Binding a MarR family regulator with a nanobody

A tryptophan on a helix is the most distinctive residue of this site, with a short glycine-rich loop just before it and the first strand of the protein nearby. The target is a MarR family transcriptional regulator from Bacteroidota. Every structure and binding effect here, however plausible, is a prediction rather than a measurement.

The target sequence: MTPDLLILDYEPAHQPAFRALNHEWIAQYFAIEPIDNKMLDDPEGYILGPGGHIFMASYGGELVGTCALIKEHDGMYELAKMAVSPRAQGLGIGWALGQAILGKARQLGARQVELLSNSRLTPALKLYEKLGFRHVPVPPTPYQRTDVKMVLDL

The starting nanobody, numbered sequentially rather than by an antibody scheme: QVQLQESGGGLVQAGGSLRLSCAASGNVFSFGPTGWYRQAPGKEREFVASIIGVNYTNYADSVKGRFTISRDNAKNTVYLQMNSLKPEDTAVYYCAVIYGDDFDDGEGYDYWGQGTQVTVSS

Here is the predicted structure of the unmutated complex.
Amino acid sequence: MTPDLLILDYEPAHQPAFRALNHEWIAQYFAIEPIDNKMLDDPEGYILGPGGHIFMASYGGELVGTCALIKEHDGMYELAKMAVSPRAQGLGIGWALGQAILGKARQLGARQVELLSNSRLTPALKLYEKLGFRHVPVPPTPYQRTDVKMVLDL
Amino acid sequence: QVQLQESGGGLVQAGGSLRLSCAASGNVFSFGPTGWYRQAPGKEREFVASIIGVNYTNYADSVKGRFTISRDNAKNTVYLQMNSLKPEDTAVYYCAVIYGDDFDDGEGYDYWGQGTQVTVSS
């Protein structure tokens, strides 16, 4: 029996899962940076309040994935904090979250969505390319781990 | 490999209803977008409805409130319930799946069905 996937709007009760899911991949490949702690500890203040959005993915009743849309300024958003639990990878959940976040960006009137990533995250980069993002030059960023920037015009 | 089979099309009077089915064979549907598109003669193919997981749906403005998309994972089938049909709904309806072989990293294939004709008469 295949469990159901639900795409849920973030609620405050989800904050521990949002933090844990993102902490896991950041710590696996990199070091946790101060800006990570701000967003992971207070997503309502740093992401939702400014006009962003967060989806959670529930699979079989367990929160196993998340993705955020951060408002940069009018019409300009960032896809960030994409995470899928290792125990739920290979099921297409990252793809589903990516598509849902881009749908939300369109509803919010985004003209462009950008993302920051790292060249070592090859599966994530392939996912972003499939979602329609293109590579652009990397500017100075708030994350030390960043060596890739991609954009998608809507 | 995934093969998609649409069914449920046909001729119906305006105001009537039809239910389209899109059954997948091969690998089980993943959680990627599954959707319905349509193409009338001489027009571009247009989006109708989509579903992600079992609960995240989107509809074209022209069909909102009249059409409902749903998914039955046990039958590996996606449905489009079409109510209050109008002559302008006449088209070939295609189901499509953006689906990778159960990989979450977006290894994707676009699978399209052959289409099913819906004709709405006055």
């Amino acid at each position: 029996m295949t469990p159901d996937l639900l795409i849920l709007d973030y609620e405050p009760a989800h904050q521990p899962a949002f933090r844990a899911l993102n902490h896991e991949w950041i710590a696996q490949y990199f070091a946790i940076e101060p800006i990570d702690n701000k967003m992971l500890d207070d997503p309502e203040g740093y992401i939702l309040g400014p006009g962003g959005h967060i989806f959670m993915a529930s699979y079989g009743g367990e929160l196993v994935g998340t993705c955020a849309l951060i408002k940069e300024h009018d019409g300009m958003y960032e896809l960030a904090k994409m995470a899928v639990s290792p125990r739920a990878q290979g099921l297409g959940i990252g793809w589903a979250l990516g598509q849902a976040i881009l749908g939300k960006a369109r509803q919010l009137g985004a003209r462009q969505v950008e993302l920051l990533s790292n060249s070592r995250l090859t599966p994530a980069l392939k996912l972003y390319e499939k979602l329609g993002f293109r590579h652009v030059p990397v500017p100075p960023t708030p994350y030390q781990r960043t060596d890739v920037k991609m954009v998608l015009d809507l | 490999q995934v093969q998609l089979q649409e069914s449920g099309g046909g001729l119906v009077q305006a105001g009537g209803s039809l239910r389209l089915s899109c059954a997948a064979s091969g690998n089980v549907f993943s959680f990627g977008p599954t959707g319905w598109y349509r193409q009338a003669p001489g027009k571009e193919r247009e989006f109708v409805a989509s579903i992600i997981g079992v609960n995240y749906t989107n509809y074209a403005d022209s069909v909102k409130g009249r059409f409902t998309i749903s998914r039955d994972n046990a039958k590996n089938t996606v449905y489009l319930q079409m109510n209050s049909l109008k002559p302008e709904d006449t088209a070939v309806y295609y189901c499509a799946v953006i689906y990778g072989d159960d990989f979450d990293d977006g290894e994707g294939y676009d699978y399209w069905g052959q289409g099913t004709q819906v004709t709405v008469s006055s």

The nanobody's CDR2 lies along the target's Leu5 to Ile7 strand, while Pro33 in CDR1 and Ile98 in CDR3 rest on the target's Trp95. Each mutant is compared with the template, the best design so far. Mutated residues always belong to the binder, and the residues they touch to the target.

We begin with leucine in place of Ile52 and proline in place of Gly106. Ile52, in CDR2, packs against Ile7, Ala96, Gln99 and Ala100; Gly106, in CDR3, grazes Lys130. Honestly, the prediction looks like a large step backward. No reliable complex emerges, and either mutation could be responsible.

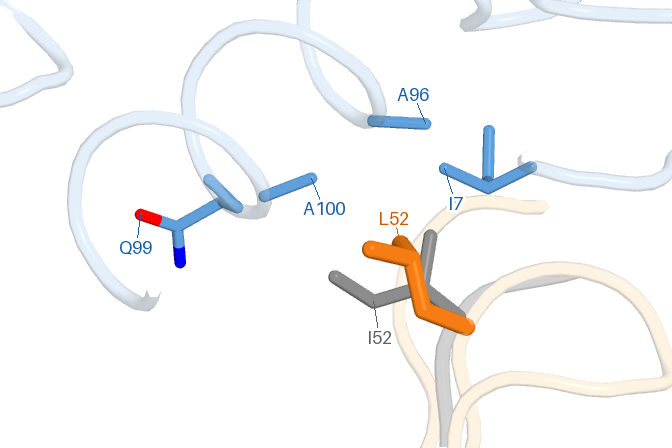
Leucine in place of Ile52 near Ile7, Ala96, Gln99 and Ala100, with the old side chain gray, the new one orange and target residues blue. Throughout, dashed lines are the polar contacts of just the one model drawn; some don't hold up in repeat predictions, and the text doesn't count them.

Next come phenylalanine in place of Pro33, threonine in place of Ile52 and serine in place of Gly108. Pro33 touches Trp95 and Gln99, Ile52 bridges strand and helix, and Gly108 brushes Lys130. As modeled, these appear to impair binding severely. The placement becomes uncertain; crowding at 33 and lost hydrophobic surface at 52 are both possible causes.

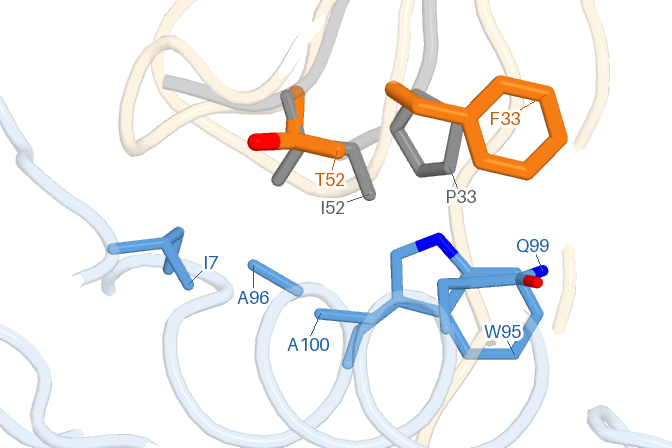
Threonine in place of Ile52 and phenylalanine in place of Pro33, overlaid on the template's pose near Ile7, Trp95 and Gln99.

Now take aspartate in place of Gly53 and isoleucine in place of Gly100, which lightly touch Leu5 and Lys130 respectively. Predicted target engagement is greatly reduced, with no dependable pose. Either glycine may permit a bend or close approach that a side chain prevents.

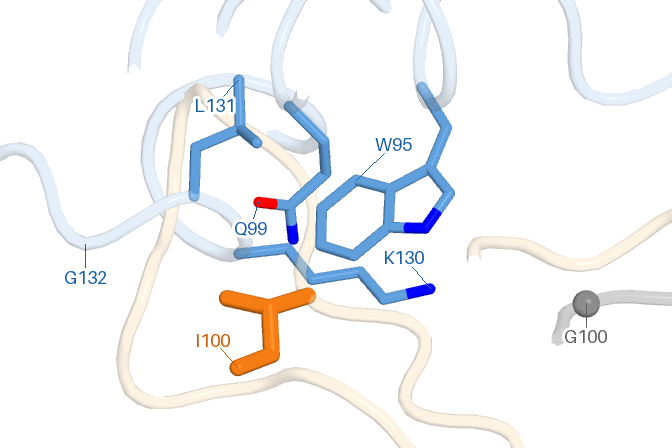
Isoleucine in place of Gly100, overlaid on the template's pose near Trp95, Gln99 and Lys130.

Consider glutamate in place of Asp104, a CDR3 residue that skims Gln89 and Gly90. Computed binding resembles the template's, so the template stays. Glutamate makes no lasting contact, suggesting that the acid's reach matters little here.

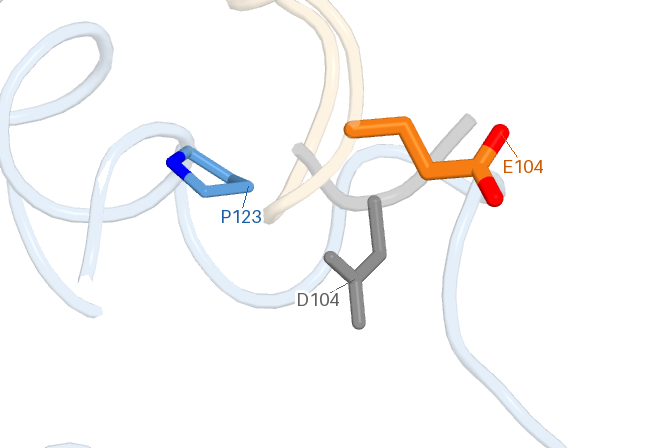
Glutamate in place of Asp104 near Pro123, with the old binder overlaid on the new pose.

Another mutant combines phenylalanine in place of Pro33, methionine in place of Asp104 and arginine in place of Asp105. Pro33 rests on the Trp95 helix, Asp104 skims the loop before it, and Asp105 grazes Pro123 and Lys126. In silico, this should lower affinity. The pose is unresolved. Arginine might repel Lys126, though phenylalanine at 33 is again a suspect.

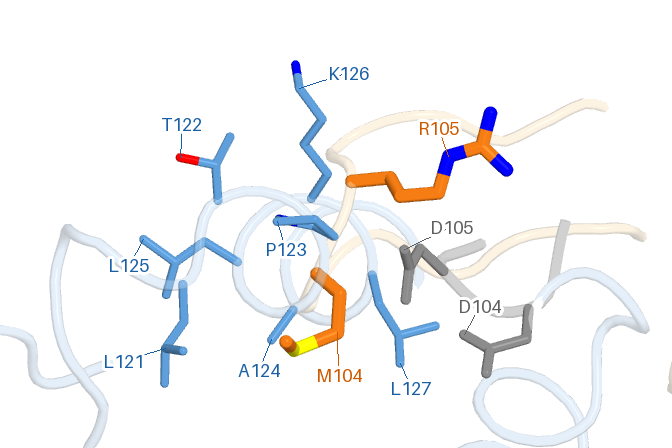
Methionine in place of Asp104 and arginine in place of Asp105, overlaid on the template's pose near Pro123 and Lys126.

Here is leucine in place of Ile52 alone, at the contact between Ile7 and the helix. The predicted change in binding is a steep decrease, and the complex is again ill defined. Since the two side chains are isomers, shape probably matters here as well as hydrophobicity.

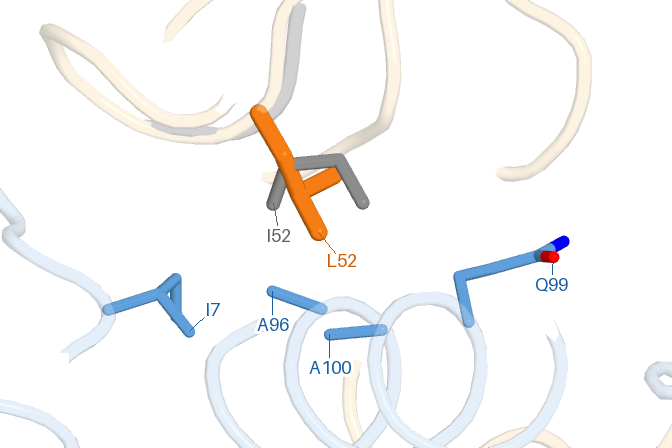
Leucine in place of Ile52, overlaid on the template's pose near Ile7, Ala96, Gln99 and Ala100.

Next are aspartate in place of Ser30, valine in place of Pro33 and threonine in place of Asp104. Ser30, in CDR1, has no stable partner, Pro33 touches Trp95 and Gln99, and Asp104 brushes Gln89 and Gly90. Honestly, the model looks like an improvement, and it becomes the template. Asp30 hydrogen-bonds to Thr2, Val33 keeps Gln99, and Thr104 grazes Gly90 and Pro123. Elsewhere in CDR3, Tyr99 and Asp102 reach Gly92, and Asp101 reaches Lys130. That loop may have settled more closely, but no single mutation can be credited.

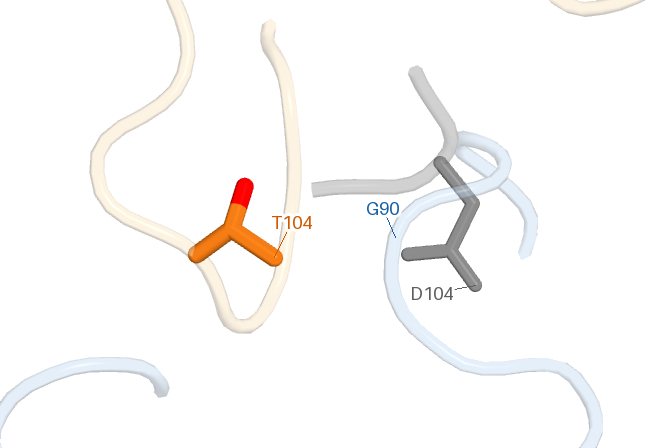
Threonine in place of Asp104 near Gly90, with the old binder overlaid on the new pose.

We turn to leucine in place of Asn27, valine in place of Phe31 and glycine in place of Asp102. Asn27 grazes Thr2, Phe31 fills a patch around Leu5, Tyr59, Leu91 and Ile93, and Asp102 hydrogen-bonds to the backbone from Gly92 to Gly94. The modeled effect is badly impaired binding, without a trustworthy pose. Losing the aromatic ring or the hydrogen bonds could explain it.

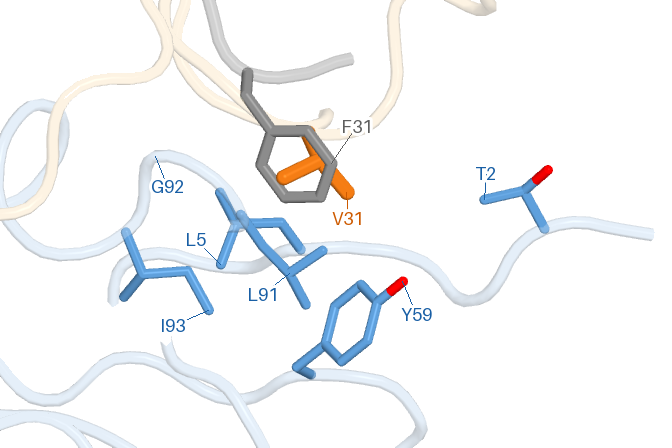
Valine in place of Phe31 near Leu5, Tyr59, Leu91 and Ile93.

Take tyrosine in place of Asp102 and lysine in place of Asp105. Asp102 sits at the start of the Trp95 helix, and Asp105 now forms a salt bridge with Lys126. Computed engagement falls sharply, and no clear complex forms. Both acids seem well placed, since a helix's first turn exposes amide groups that welcome a carboxylate, and Lys126 is positive.

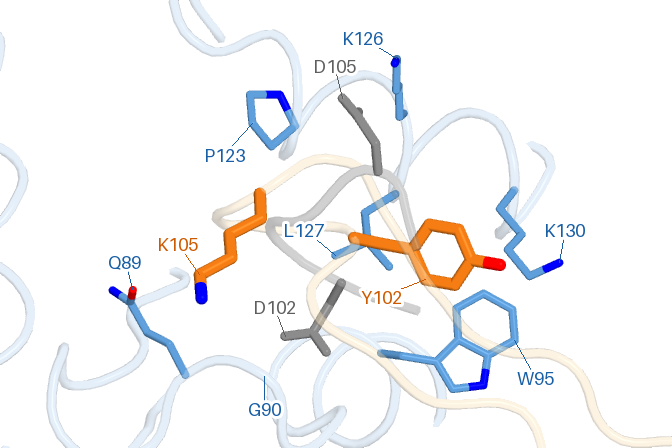
Tyrosine in place of Asp102 and lysine in place of Asp105 near Gly90, Trp95 and Lys126.

Now we put tryptophan in place of Gly32, a CDR1 residue without a consistent contact. Predicted binding surpasses the template's, and the mutation is kept. Trp32 lies against Thr2, Asp4, Leu5 and Gly92 and hydrogen-bonds to the Leu91 backbone, while Phe31 gives up Leu5 and Tyr59. The indole likely suits this spot by offering both a broad surface and a hydrogen-bond donor.

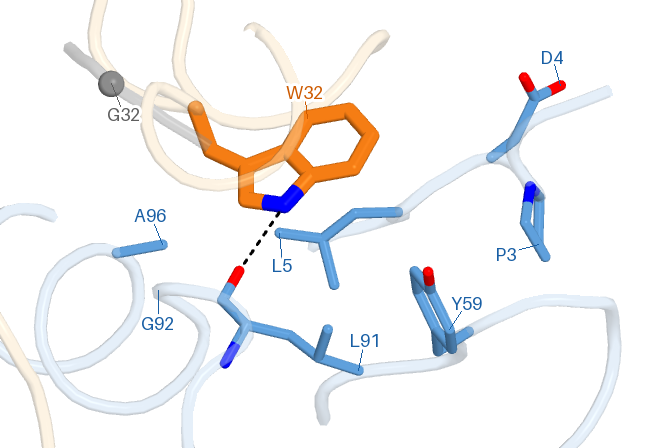
Tryptophan in place of Gly32 near Asp4, Leu5, Leu91 and Gly92.

Consider glutamine in place of Ile98, which leans on Trp95, with tyrosine in place of Gly108, whose backbone now hydrogen-bonds to Lys130. In silico, the pair should raise affinity, so both carry forward. Gln98 still touches Trp95, and Tyr108 packs against Trp95 and Lys130. Covering more of that tryptophan plausibly helps, though the two mutations are not separated.

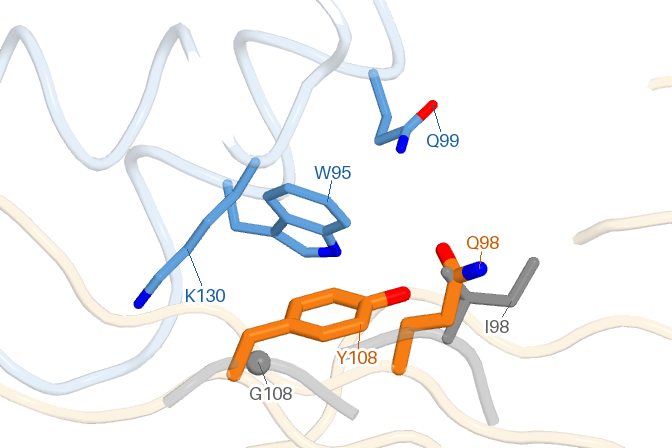
Tyrosine in place of Gly108 and glutamine in place of Ile98 near Trp95, Gln99 and Lys130.

Next is glycine in place of Asp30, which hydrogen-bonds to Thr2 and touches Leu91. The computed change is an increase in binding, giving a new template. Gly30 only brushes Leu91 and Gly92, but the neighboring Phe29 gains Leu91. Flexibility that lets CDR1 settle may be worth more than the lost hydrogen bond.

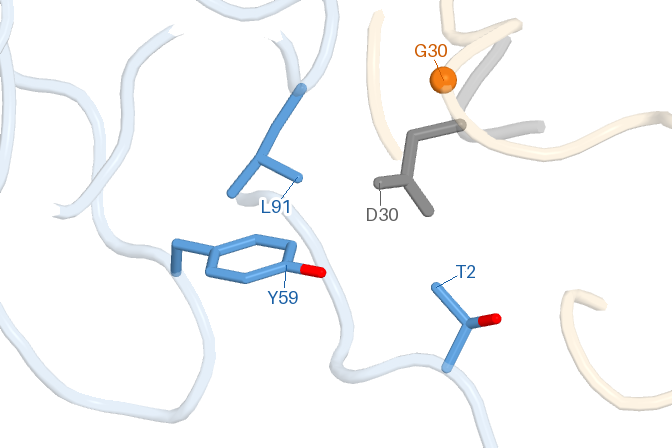
Glycine in place of Asp30 near Thr2, Tyr59 and Leu91.

Now combine glutamine in place of Gly30, phenylalanine in place of Trp32 and tyrosine in place of Gln98. Gly30 skims Leu91, Trp32 hydrogen-bonds to its backbone, and Gln98 now hydrogen-bonds to Trp95. Honestly, the prediction looks like a step backward. Gln30 touches Thr2, Phe32 fills the hydrophobic patch and Tyr98 meets Trp95, but both hydrogen bonds vanish, as does Phe29's contact with Leu91. Any of these losses may contribute.

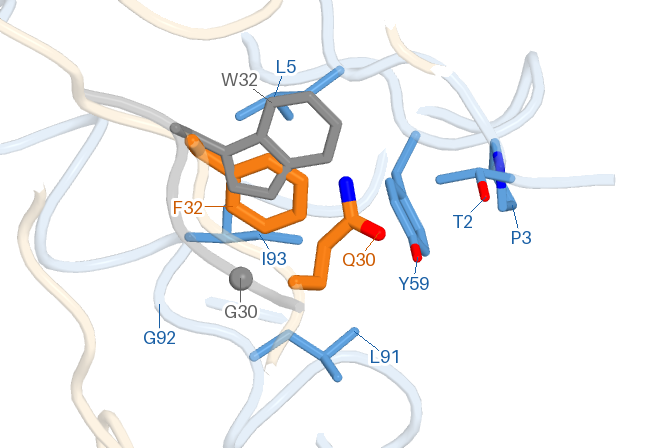
Phenylalanine in place of Trp32 and glutamine in place of Gly30 near Thr2, Leu5, Tyr59 and Leu91.

Take arginine in place of Tyr56, a CDR2 residue resting on Ile7, Phe55 and Ala100. In the model it appears to impair binding greatly, leaving no convincing pose. A flexible, charged side chain probably cannot replace a ring on this nonpolar surface.

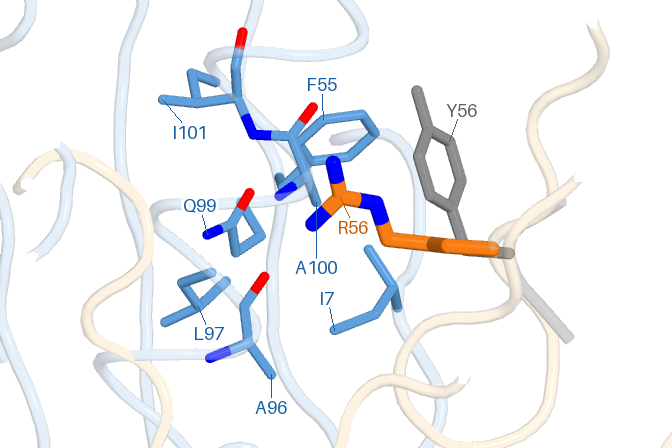
Arginine in place of Tyr56, overlaid on the template's pose near Ile7, Phe55 and Ala100.

Consider phenylalanine in place of Val54, which touches Asp4 and Leu6 and pairs its backbone with Leu5. Predicted engagement is much reduced. Phe54 keeps the pairing and Leu6, but Asp4 is lost to both it and Trp32, and Gln98 loses its hydrogen bond. The bulkier ring may nudge the whole binder out of position.

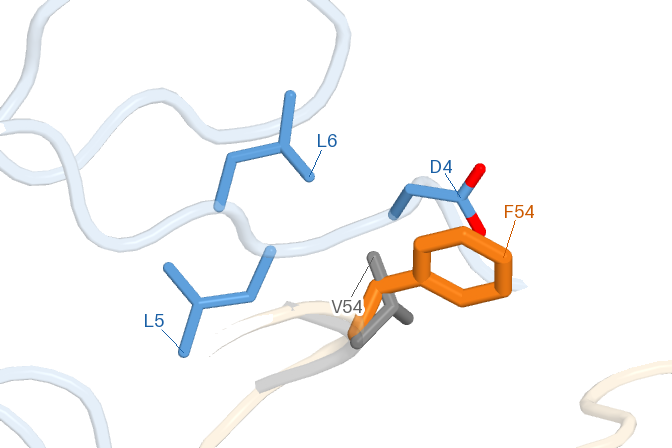
Phenylalanine in place of Val54 near Asp4, Leu5 and Leu6.

We put glycine in place of Trp32, which spans Thr2, Asp4, Leu5, Tyr59 and Gly92 and hydrogen-bonds to Leu91. Computed binding trails the template's by a wide margin. Gly32 holds no contact, and although Phe31 regains Tyr59, Phe29 loses Leu91. The indole appears to anchor CDR1.

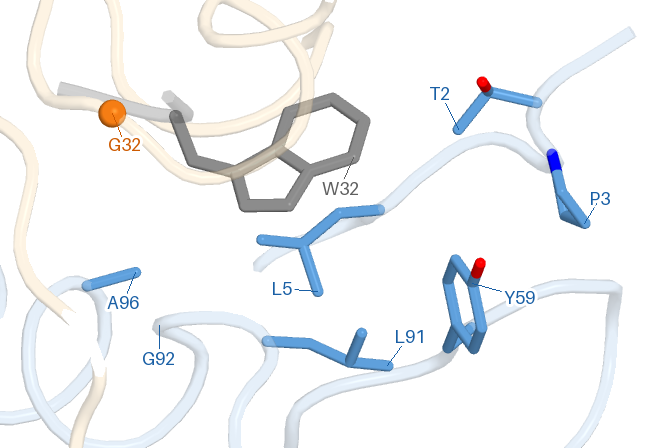
Glycine in place of Trp32 near Leu5, Tyr59, Leu91 and Gly92.

The best design is therefore the template carrying Gly30, Trp32, Val33, Gln98, Thr104 and Tyr108. It is predicted to bind far better than the starting nanobody, with a confidently modeled interface.

Its sequence: QVQLQESGGGLVQAGGSLRLSCAASGNVFGFWVTGWYRQAPGKEREFVASIIGVNYTNYADSVKGRFTISRDNAKNTVYLQMNSLKPEDTAVYYCAVQYGDDFTDGEYYDYWGQGTQVTVSS

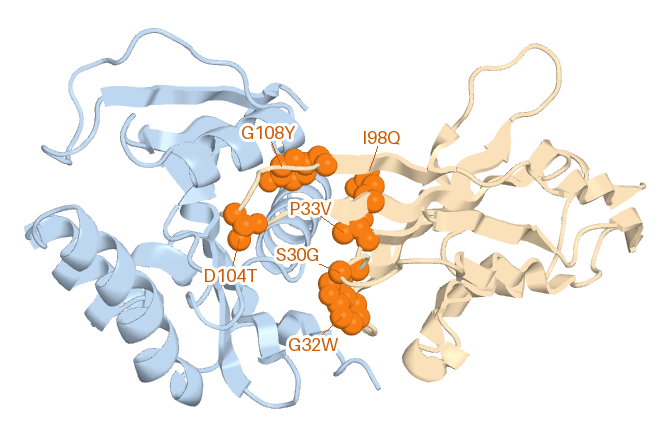
The final complex, with the target pale blue, the binder pale orange and side chains that differ from the start as orange spheres.

What does this target want? The predictions favor tryptophan at binder position 32, between the target's first strand and Leu91, with glycine at 30 and Phe29 alongside. In CDR2 they favor isoleucine at 52, compact valine at 54 pairing with the strand, and tyrosine at 56 over the target's Ile7 and Phe55. The binder's Val33, Gln98 and Tyr108 surround the target's Trp95, while its Asp102 caps that helix and its Phe103 lies against Met82, Val84 and Leu127, although none of these is tested alone. The predictions argue against leucine at 52, phenylalanine at 54, arginine at 56 and glycine at 32. With less certainty, because those mutations come in groups, they also disfavor bulk at 33, loss of the acid at 102 and positive charge at 105.